User: The target is the cyclophilin-like domain-containing protein from Holdemania filiformis.
Target sequence: MRIQIESETVTILCELNDSQAAADLVVQLPLTIEVENFSTNEKTFYPPEKLDISDAQLANAEKGTLAYYSPWADVVLFYDHFGQGSQLYELGQVIDGIDEIEALSGTITITVSE
Starting antibody Fv, numbered sequentially along each chain: VH: EVQLVQSGAEVKKPGASVKVSCKASGYTFTGGNMYWVRQAPGQGLEWIGEINVYNGKANFNEKFKSRATLTVDTSTSTAYLELSSLRSEDTAVYYCARDRPFDYWGQGTLVTVSS VL: DIQMTQSPSSLSASVGDRVTITCKASQNIKYALAWFQQKPGKAPKGLIYSADTLESGVPSRFSGSGSGTDFTLTISSLQPEDFATYYCQQAYRNTITFGQGTKVEIK

A model of the two together, with the target as the first chain:
Amino acid sequence: MRIQIESETVTILCELNDSQAAADLVVQLPLTIEVENFSTNEKTFYPPEKLDISDAQLANAEKGTLAYYSPWADVVLFYDHFGQGSQLYELGQVIDGIDEIEALSGTITITVSE
Amino acid sequence: EVQLVQSGAEVKKPGASVKVSCKASGYTFTGGNMYWVRQAPGQGLEWIGEINVYNGKANFNEKFKSRATLTVDTSTSTAYLELSSLRSEDTAVYYCARDRPFDYWGQGTLVTVSS
Amino acid sequence: DIQMTQSPSSLSASVGDRVTITCKASQNIKYALAWFQQKPGKAPKGLIYSADTLESGVPSRFSGSGSGTDFTLTISSLQPEDFATYYCQQAYRNTITFGQGTKVEIK
């Protein structure tokens, strides 16, 4: 399953994995929502409903990893290295626009991509 | 199993600097973030900043940005907070904490600033 | 910046009482809210993450609720070991802020 994340100037395409968490994100789309920078390596947004991580794998996050941090219930796009952290679960990977992640700001739209 | 062990208490004069260490064990110290928080006597918790262990980039509470330096040494699995130009109001217990939302905390380091 | 305001700042209660502590955010932080317990001379200990998710090993008498701006920590039947100071904490923005704390004292 592919999703598209867009701002006014940035378009990012992600391939999602088969986890229940990834499916739970997809059923909430389309979204128009705010993206925020966190730390030195993350763009984050908060889906309206929490994702089920019961079958999810811990992420080993690198530039282009899409992950879910269950303690804050946020979806994270990494634009620099993070590695493994407790309770950080992989949702998928960026397949196009990886160098544009850091420029993502403001209001974004998230849709299923065909 | 995860442990964060901090350096011992420090007594400093106003205008000096202090460097607090935080040694990690029980996990691979090659990624993630280390956070620094302080607590003045009888007061609440105050976030100082964070450092990405892999790339060494730091993010700070604006209050501390001009005086605080965060570093890591992955060869010794140790994070450091250095705070310069100390004042009496910097007297506090300083904590390191791992990850979001701080699932592991160090034991705290008391820094006393007095003339 | 996002301000976190706890109520009350302190309270007195007896063993067995139901205790409720609130935390209000100055703006919508979704579910990005944690609760911590701190005893004198000790580092804080995580209780609840994601507003309502109980940390492993934390007794079931602790519960959290809320989203957006209004959050509640509840202790259903207070025990002797629960006399402590409680803090809420947010990490929604690229900053981290704590509530000022709520001291729960023996009556």
């Amino acid at each position: 399953m592919r999703i598209q994340i867009e701002s006014e100037t940035v378009t990012i395409l992600c391939e999602l994995n088969d986890s229940q968490a990834a499916a739970d994100l997809v059923v909430q789309l389309p979204l128009t929502i705010e993206v925020e920078n966190f730390s030195t390596n993350e763009k984050t947004f908060y889906p309206p409903e929490k994702l089920d991580i019961s079958d999810a794998q811990l992420a080993n996050a690198e530039k282009g990893t899409l992950a879910y941090y269950s303690p804050w219930a946020d979806v994270v796009l990494f634009y620099d290295h993070f590695g493994q952290g407790s309770q950080l679960y992989e949702l998928g990977q960026v397949i196009d626009g990886i160098d544009e992640i850091e420029a993502l700001s403001g209001t974004i739209t998230i849709t299923v991509s065909e | 199993e995860v442990q964060l062990v901090q350096s011992g208490a420090e007594v400093k004069k106003p205008g000096a600097s202090v460097k607090v260490s935080c040694k990690a064990s029980g996990y691979t110290f090659t990624g993630g973030n280390m956070y620094w928080v302080r607590q003045a006597p009888g007061q609440g918790l105050e976030w100082i900043g964070e450092i990405n262990v892999y790339n060494g980039k730091a993010n700070f509470n604006e209050k501390f940005k001009s005086r605080a330096t965060l570093t890591v040494d992955t060869s010794t699995s140790t994070a450091y907070l250095e705070l310069s130009s100390l004042r009496s109001e910097d007297t506090a217990v300083y904590y390191c904490a791992r990850d979001r939302p701080f699932d592991y905390w160090g034991q705290g380091t008391l820094v006393t600033v007095s003339s | 910046d996002i301000q976190m305001t706890q109520s009350p700042s302190s309270l007195s209660a007896s063993v067995g009482d139901r205790v409720t502590i609130t935390c209000k955010a100055s703006q919508n932080i979704k579910y990005a809210l944690a609760w911590f317990q701190q005893k004198p001379g000790k580092a804080p200990k995580g209780l609840i993450y994601s507003a309502d998710t109980l940390e492993s090993g934390v007794p079931s008498r602790f519960s959290g609720s809320g989203s957006g701006t209004d959050f509640t920590l509840t202790i259903s039947s207070l025990q002797p070991e629960d006399f402590a100071t409680y803090y809420c904490q947010q990490a929604y923005r690229n900053t981290i802020t704590f509530g000022q704390g709520t001291k729960v004292e023996i009556k």

Advisor: All structures and binding changes here are computational predictions, not observations.

User: What happens with heavy-chain Y54F plus light-chain S50D+Y92M+N94K?

Advisor: Computed binding drops sharply. Originally, heavy-chain Y54 rests on target H81, while light-chain S50, Y92 and N94 hydrogen-bond around target K50, Y46 and S39, respectively. The mutant cannot be placed reliably, so no single edit can be blamed. The starting design remains the incumbent.

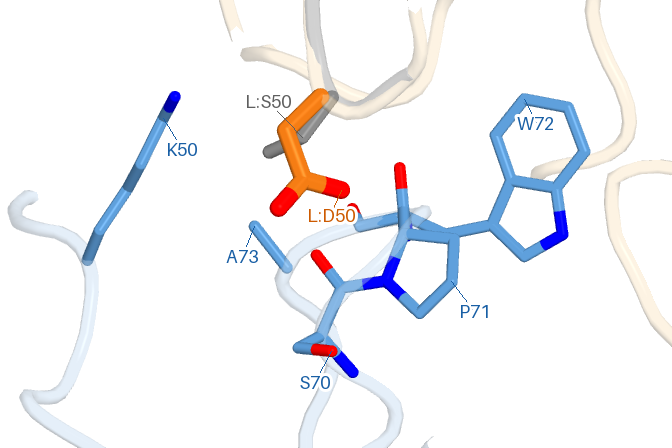
Light-chain S50D, overlaid on the earlier pose near target K50, S70 and P71, with the old side chain gray, the new one orange and the target blue. Here and below, any dashes link polar atoms that lie close in one sampled model; the discussion ignores those that don't recur across predictions.

User: What about light-chain A32R?

Advisor: It is predicted to be deleterious. This CDR-L1 alanine sits against target Y46 and W72. Arginine may be hard to fit in the present surroundings, but the mutant's pose is too uncertain to tell. The incumbent stays.

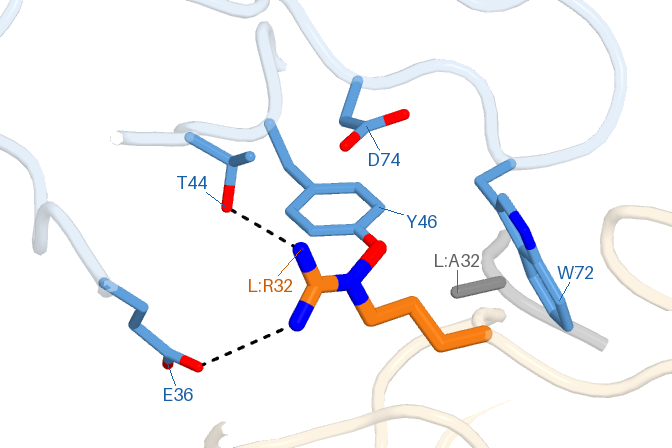
Light-chain A32R near target Y46, W72 and D74.

User: And heavy-chain G31D?

Advisor: The modelled interaction gets stronger. The CDR-H1 glycine only grazes target H81 and F82, whereas aspartate lies against target G83 and Q84 and hydrogen-bonds to the Q84 backbone. A short polar side chain seems to suit this loop's exposed backbone. This mutant becomes the incumbent.

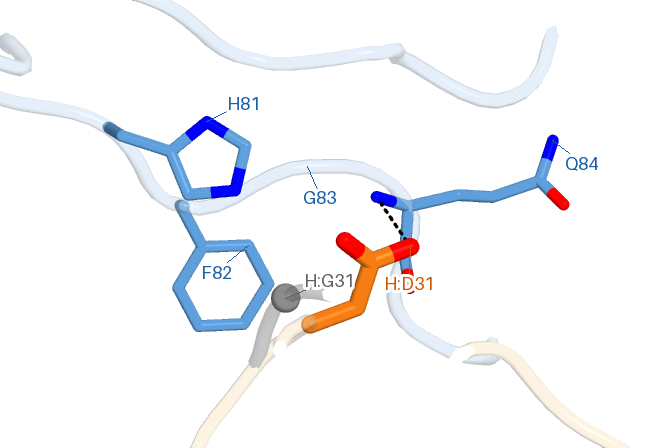
Heavy-chain G31D beside target H81, F82, G83 and Q84.

User: How does heavy-chain R98T do?

Advisor: It comes out behind in the prediction. The arginine only brushes target Q84 to S86, and threonine makes no lasting contact. Heavy-chain R100 also loses target F38, and light-chain S50 its bond to the target S70 backbone, so R98 may help by shaping CDR-H3. It is retained.

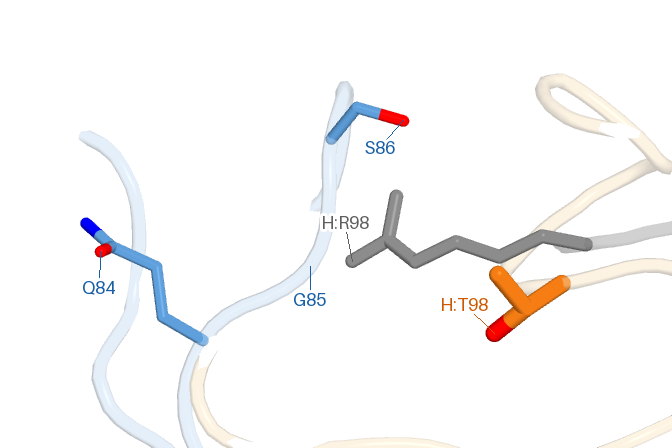
Heavy-chain R98T near target Q84, G85 and S86.

User: What of heavy-chain N33E+Y54E plus light-chain Y92R?

Advisor: Together they are expected to enhance affinity. Heavy-chain N33 hardly reaches target S39, while E33 leans on target F82, though close to the like-charged target E42. Heavy-chain E54 keeps the tyrosine's contact with target H81 and adds a hydrogen bond. Light-chain R92 stays on target Y46 and gains a salt bridge to target E36. The new polar pairings plausibly outweigh the repulsion, though credit cannot be divided. All three are carried forward.

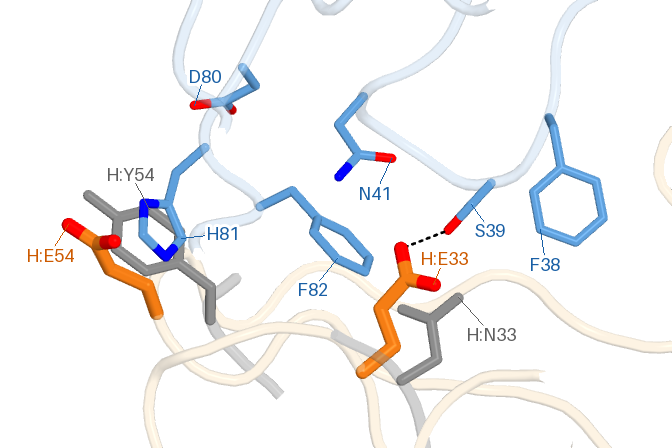
Heavy-chain N33E+Y54E near target S39, N41, H81 and F82.

User: What does heavy-chain R100K do?

Advisor: Computed binding goes up. Like arginine, this CDR-H3 lysine lies among target F38, Y69 and W72 and forms a salt bridge with target E42. A backbone bond to target S86 disappears, while light-chain K30 gains a bond to the target Y46 backbone. The slimmer cation may fit the aromatic surroundings better, though the contacts do not settle it. Lysine joins the incumbent.

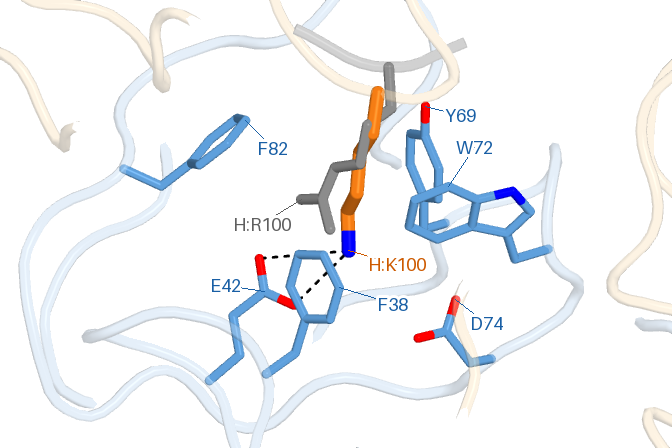
Heavy-chain R100K among target F38, E42, Y69 and W72.

User: And light-chain A91S?

Advisor: The modelled interaction gets much weaker. Serine keeps the CDR-L3 alanine's contact with target W72 and even hydrogen-bonds to it, while light-chain K30 loses its bond to target Y46. Burying a hydroxyl may be costly in this setting, but the contacts hardly explain so large a drop. Alanine stays.

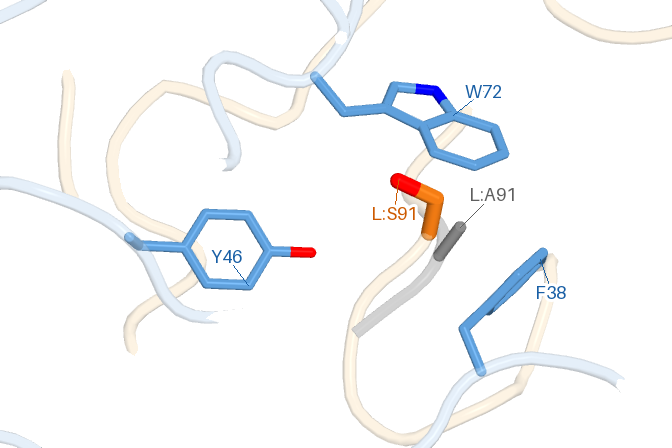
Light-chain A91S beside target F38, Y46 and W72.

User: How about heavy-chain D31G+E33D plus light-chain K30R+Q89R?

Advisor: This mutant falls far behind in the prediction. In the incumbent, heavy-chain D31 and E33 hydrogen-bond to target Q84 and N41, light-chain K30 bonds to target Y46, and light-chain Q89 skims target W72. No dependable pose emerges for the mutant. Undoing G31D probably contributes, but the other edits are not separated. None is kept.

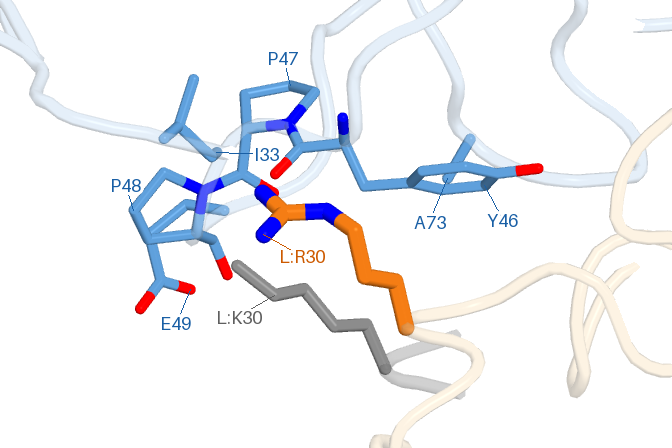
Light-chain K30R, overlaid on the earlier pose near target Y46, P47 and P48.

User: What about heavy-chain D31Y plus light-chain S50Q+R92N?

Advisor: They are predicted to be strongly deleterious. Heavy-chain Y31 still covers target G83 and Q84 but lacks aspartate's hydrogen bond, and light-chain N92 gives up the salt bridge to target E36. Light-chain Q50 spreads further than serine, bonding to target Y68 and S70, but loses the backbone pairing with target P71. The lost polar anchors may outweigh the added contact. The incumbent stands.

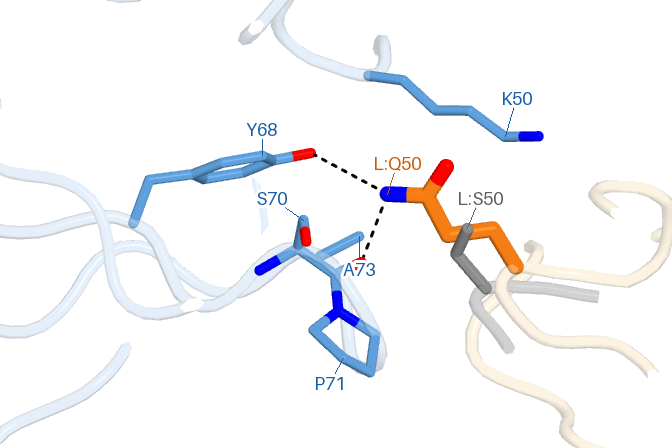
Light-chain S50Q near target K50, Y68, S70 and P71.

User: And heavy-chain N55S+P101L plus light-chain A32R?

Advisor: The combination comes out ahead in the prediction. Heavy-chain S55 gives up asparagine's hydrogen bond to target D80, and heavy-chain L101 meets target Y69 and P71 as proline did. Light-chain R32 keeps the contact with target W72, adding a hydrogen bond to target Y46 and a salt bridge to target D74. A32R alone was unfavorable in the earlier prediction, so its effect may depend on its surroundings, or its partners may supply the gain. All three enter the incumbent.

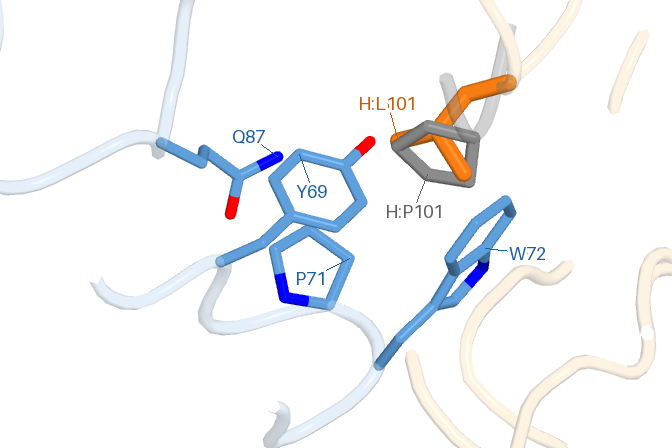
Heavy-chain P101L beside target Y69, P71 and W72.

User: What happens with light-chain K30R+Y31I+A91S+I96Y?

Advisor: The modelled interaction strengthens. Light-chain R30 stays on target Y46, and I31 trades tyrosine's contacts with target K50 and A73 for one with target W72. Light-chain S91 remains against that tryptophan, while Y96 reaches target F38, where isoleucine had no stable contact. Better coverage of these aromatic rings may explain the gain, even with A91S, which fared poorly alone. The whole set is adopted.

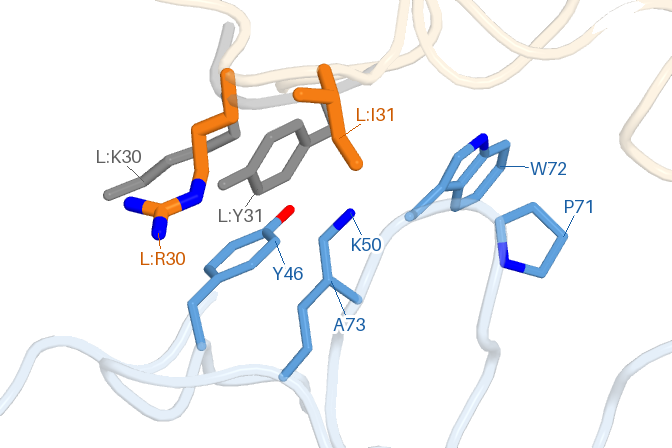
Light-chain Y31I+K30R near target Y46, K50 and W72.

User: How do heavy-chain S55P+L101G plus light-chain R92L fare?

Advisor: They are expected to reduce affinity. Heavy-chain P55 sits closer against target D80 than serine does, but heavy-chain G101 loses leucine's contact with target P71, and light-chain L92 cannot pair with target E36. Either loss could matter, as could the disappearance of heavy-chain E33's bond to target N41. The incumbent is unchanged.

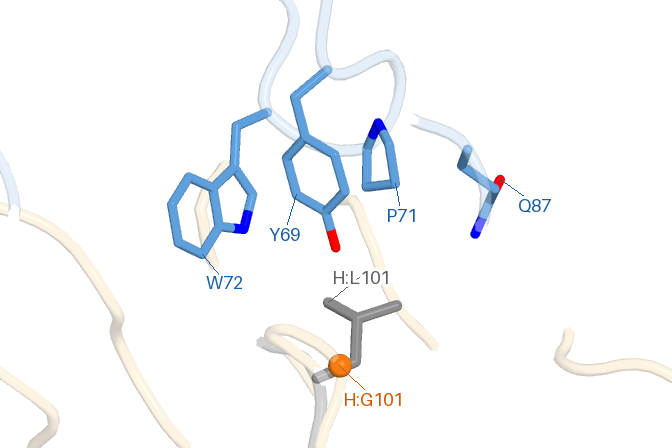
Heavy-chain L101G near target Y69, P71 and W72.

User: What about heavy-chain L101W?

Advisor: Computed binding goes down. Tryptophan keeps the contact with target P71, adds one with target W72 and hydrogen-bonds to target Y69, but light-chain Y49 loses touch with target Q87. The large ring may crowd its neighbors, offsetting what it adds. Leucine stays.

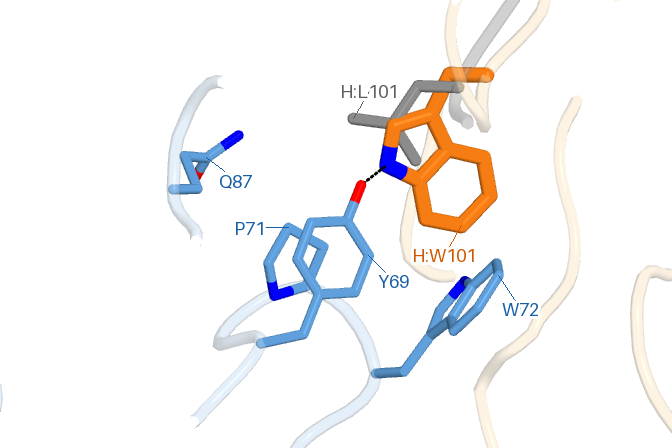
Heavy-chain L101W among target Y69, P71, W72 and Q87.

User: And light-chain R32T?

Advisor: It is predicted to be about neutral. Threonine still touches target W72 but loses arginine's contacts with target F38 and Y46 and the salt bridge to target D74. Meanwhile, light-chain S91 bonds to target W72 and light-chain R92 settles on target Y46. These shifts may compensate, and the salt bridge appears dispensable. The incumbent keeps arginine.

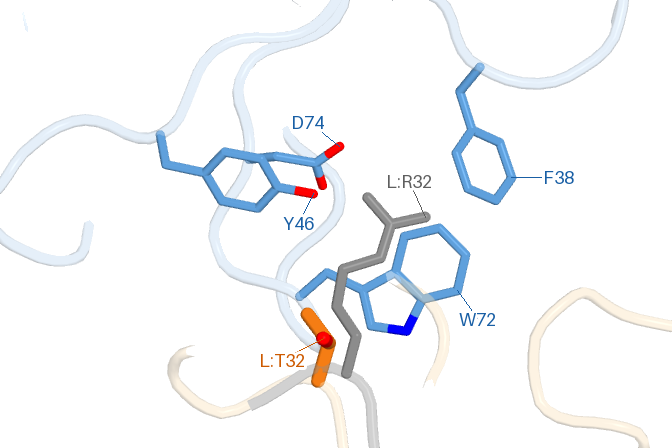
Light-chain R32T near target F38, Y46, W72 and D74.

User: What does light-chain S50D do by itself?

Advisor: The modelled interaction gets weaker. This CDR-L2 serine hydrogen-bonds to the backbone of target P71, whereas aspartate merely rests against that residue. A carboxylate cannot donate a hydrogen bond to a carbonyl, which may explain the loss, and it forms no salt bridge with target K50. Serine is retained.

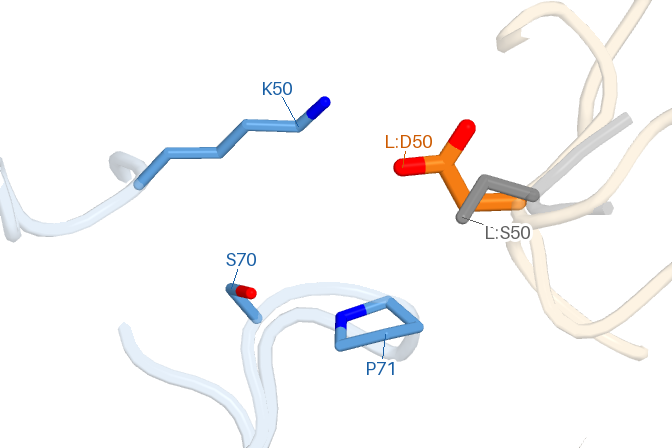
Light-chain S50D near target K50, S70 and P71.

User: Which design is best overall?

Advisor: The incumbent, carrying heavy-chain G31D+N33E+Y54E+N55S+R100K+P101L plus light-chain K30R+Y31I+A32R+A91S+Y92R+I96Y. It comes out far ahead of the start in the prediction, with a confidently modelled interface.
Final sequence: VH: EVQLVQSGAEVKKPGASVKVSCKASGYTFTDGEMYWVRQAPGQGLEWIGEINVESGKANFNEKFKSRATLTVDTSTSTAYLELSSLRSEDTAVYYCARDKLFDYWGQGTLVTVSS VL: DIQMTQSPSSLSASVGDRVTITCKASQNIRIRLAWFQQKPGKAPKGLIYSADTLESGVPSRFSGSGSGTDFTLTISSLQPEDFATYYCQQSRRNTYTFGQGTKVEIK

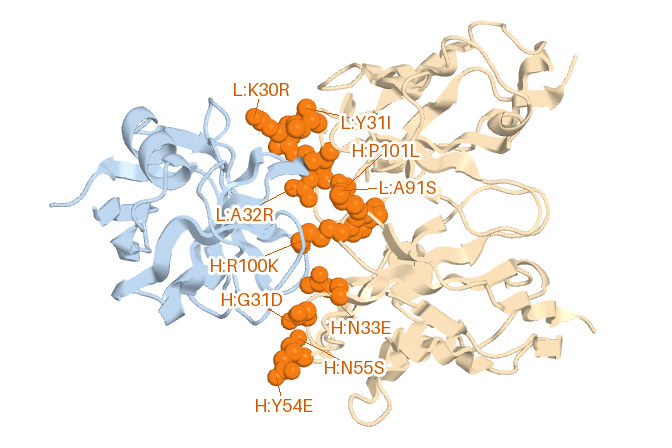
The final complex, with the target pale blue, the binder pale orange and side chains that differ from the start as orange spheres.

User: What does this target want from a binder?

Advisor: The predictions favor covering the target's aromatic patch of F38, Y46, Y69 and W72 while pairing with nearby acids. Lysine is preferred to arginine at heavy-chain 100, opposite target E42, and arginines at light-chain 92 and 93 meet target E36. Light-chain I31 and Y96 add nonpolar coverage, while light-chain 32 accepts arginine or threonine in the final setting.

Along the target's H81 to Q84 loop, the predictions favor aspartate at heavy-chain 31. Glutamates at heavy-chain 33 and 54 also fit, although their support comes from combined edits. Target P71 seems best served by a small hydrogen-bond donor at light-chain 50 and a medium-sized hydrophobic residue at heavy-chain 101.

The predictions argue against aspartate at light-chain 50, tryptophan at heavy-chain 101 and threonine in place of heavy-chain R98. Light-chain A32R and A91S call for caution, since each lowers computed binding alone and advances only alongside other edits.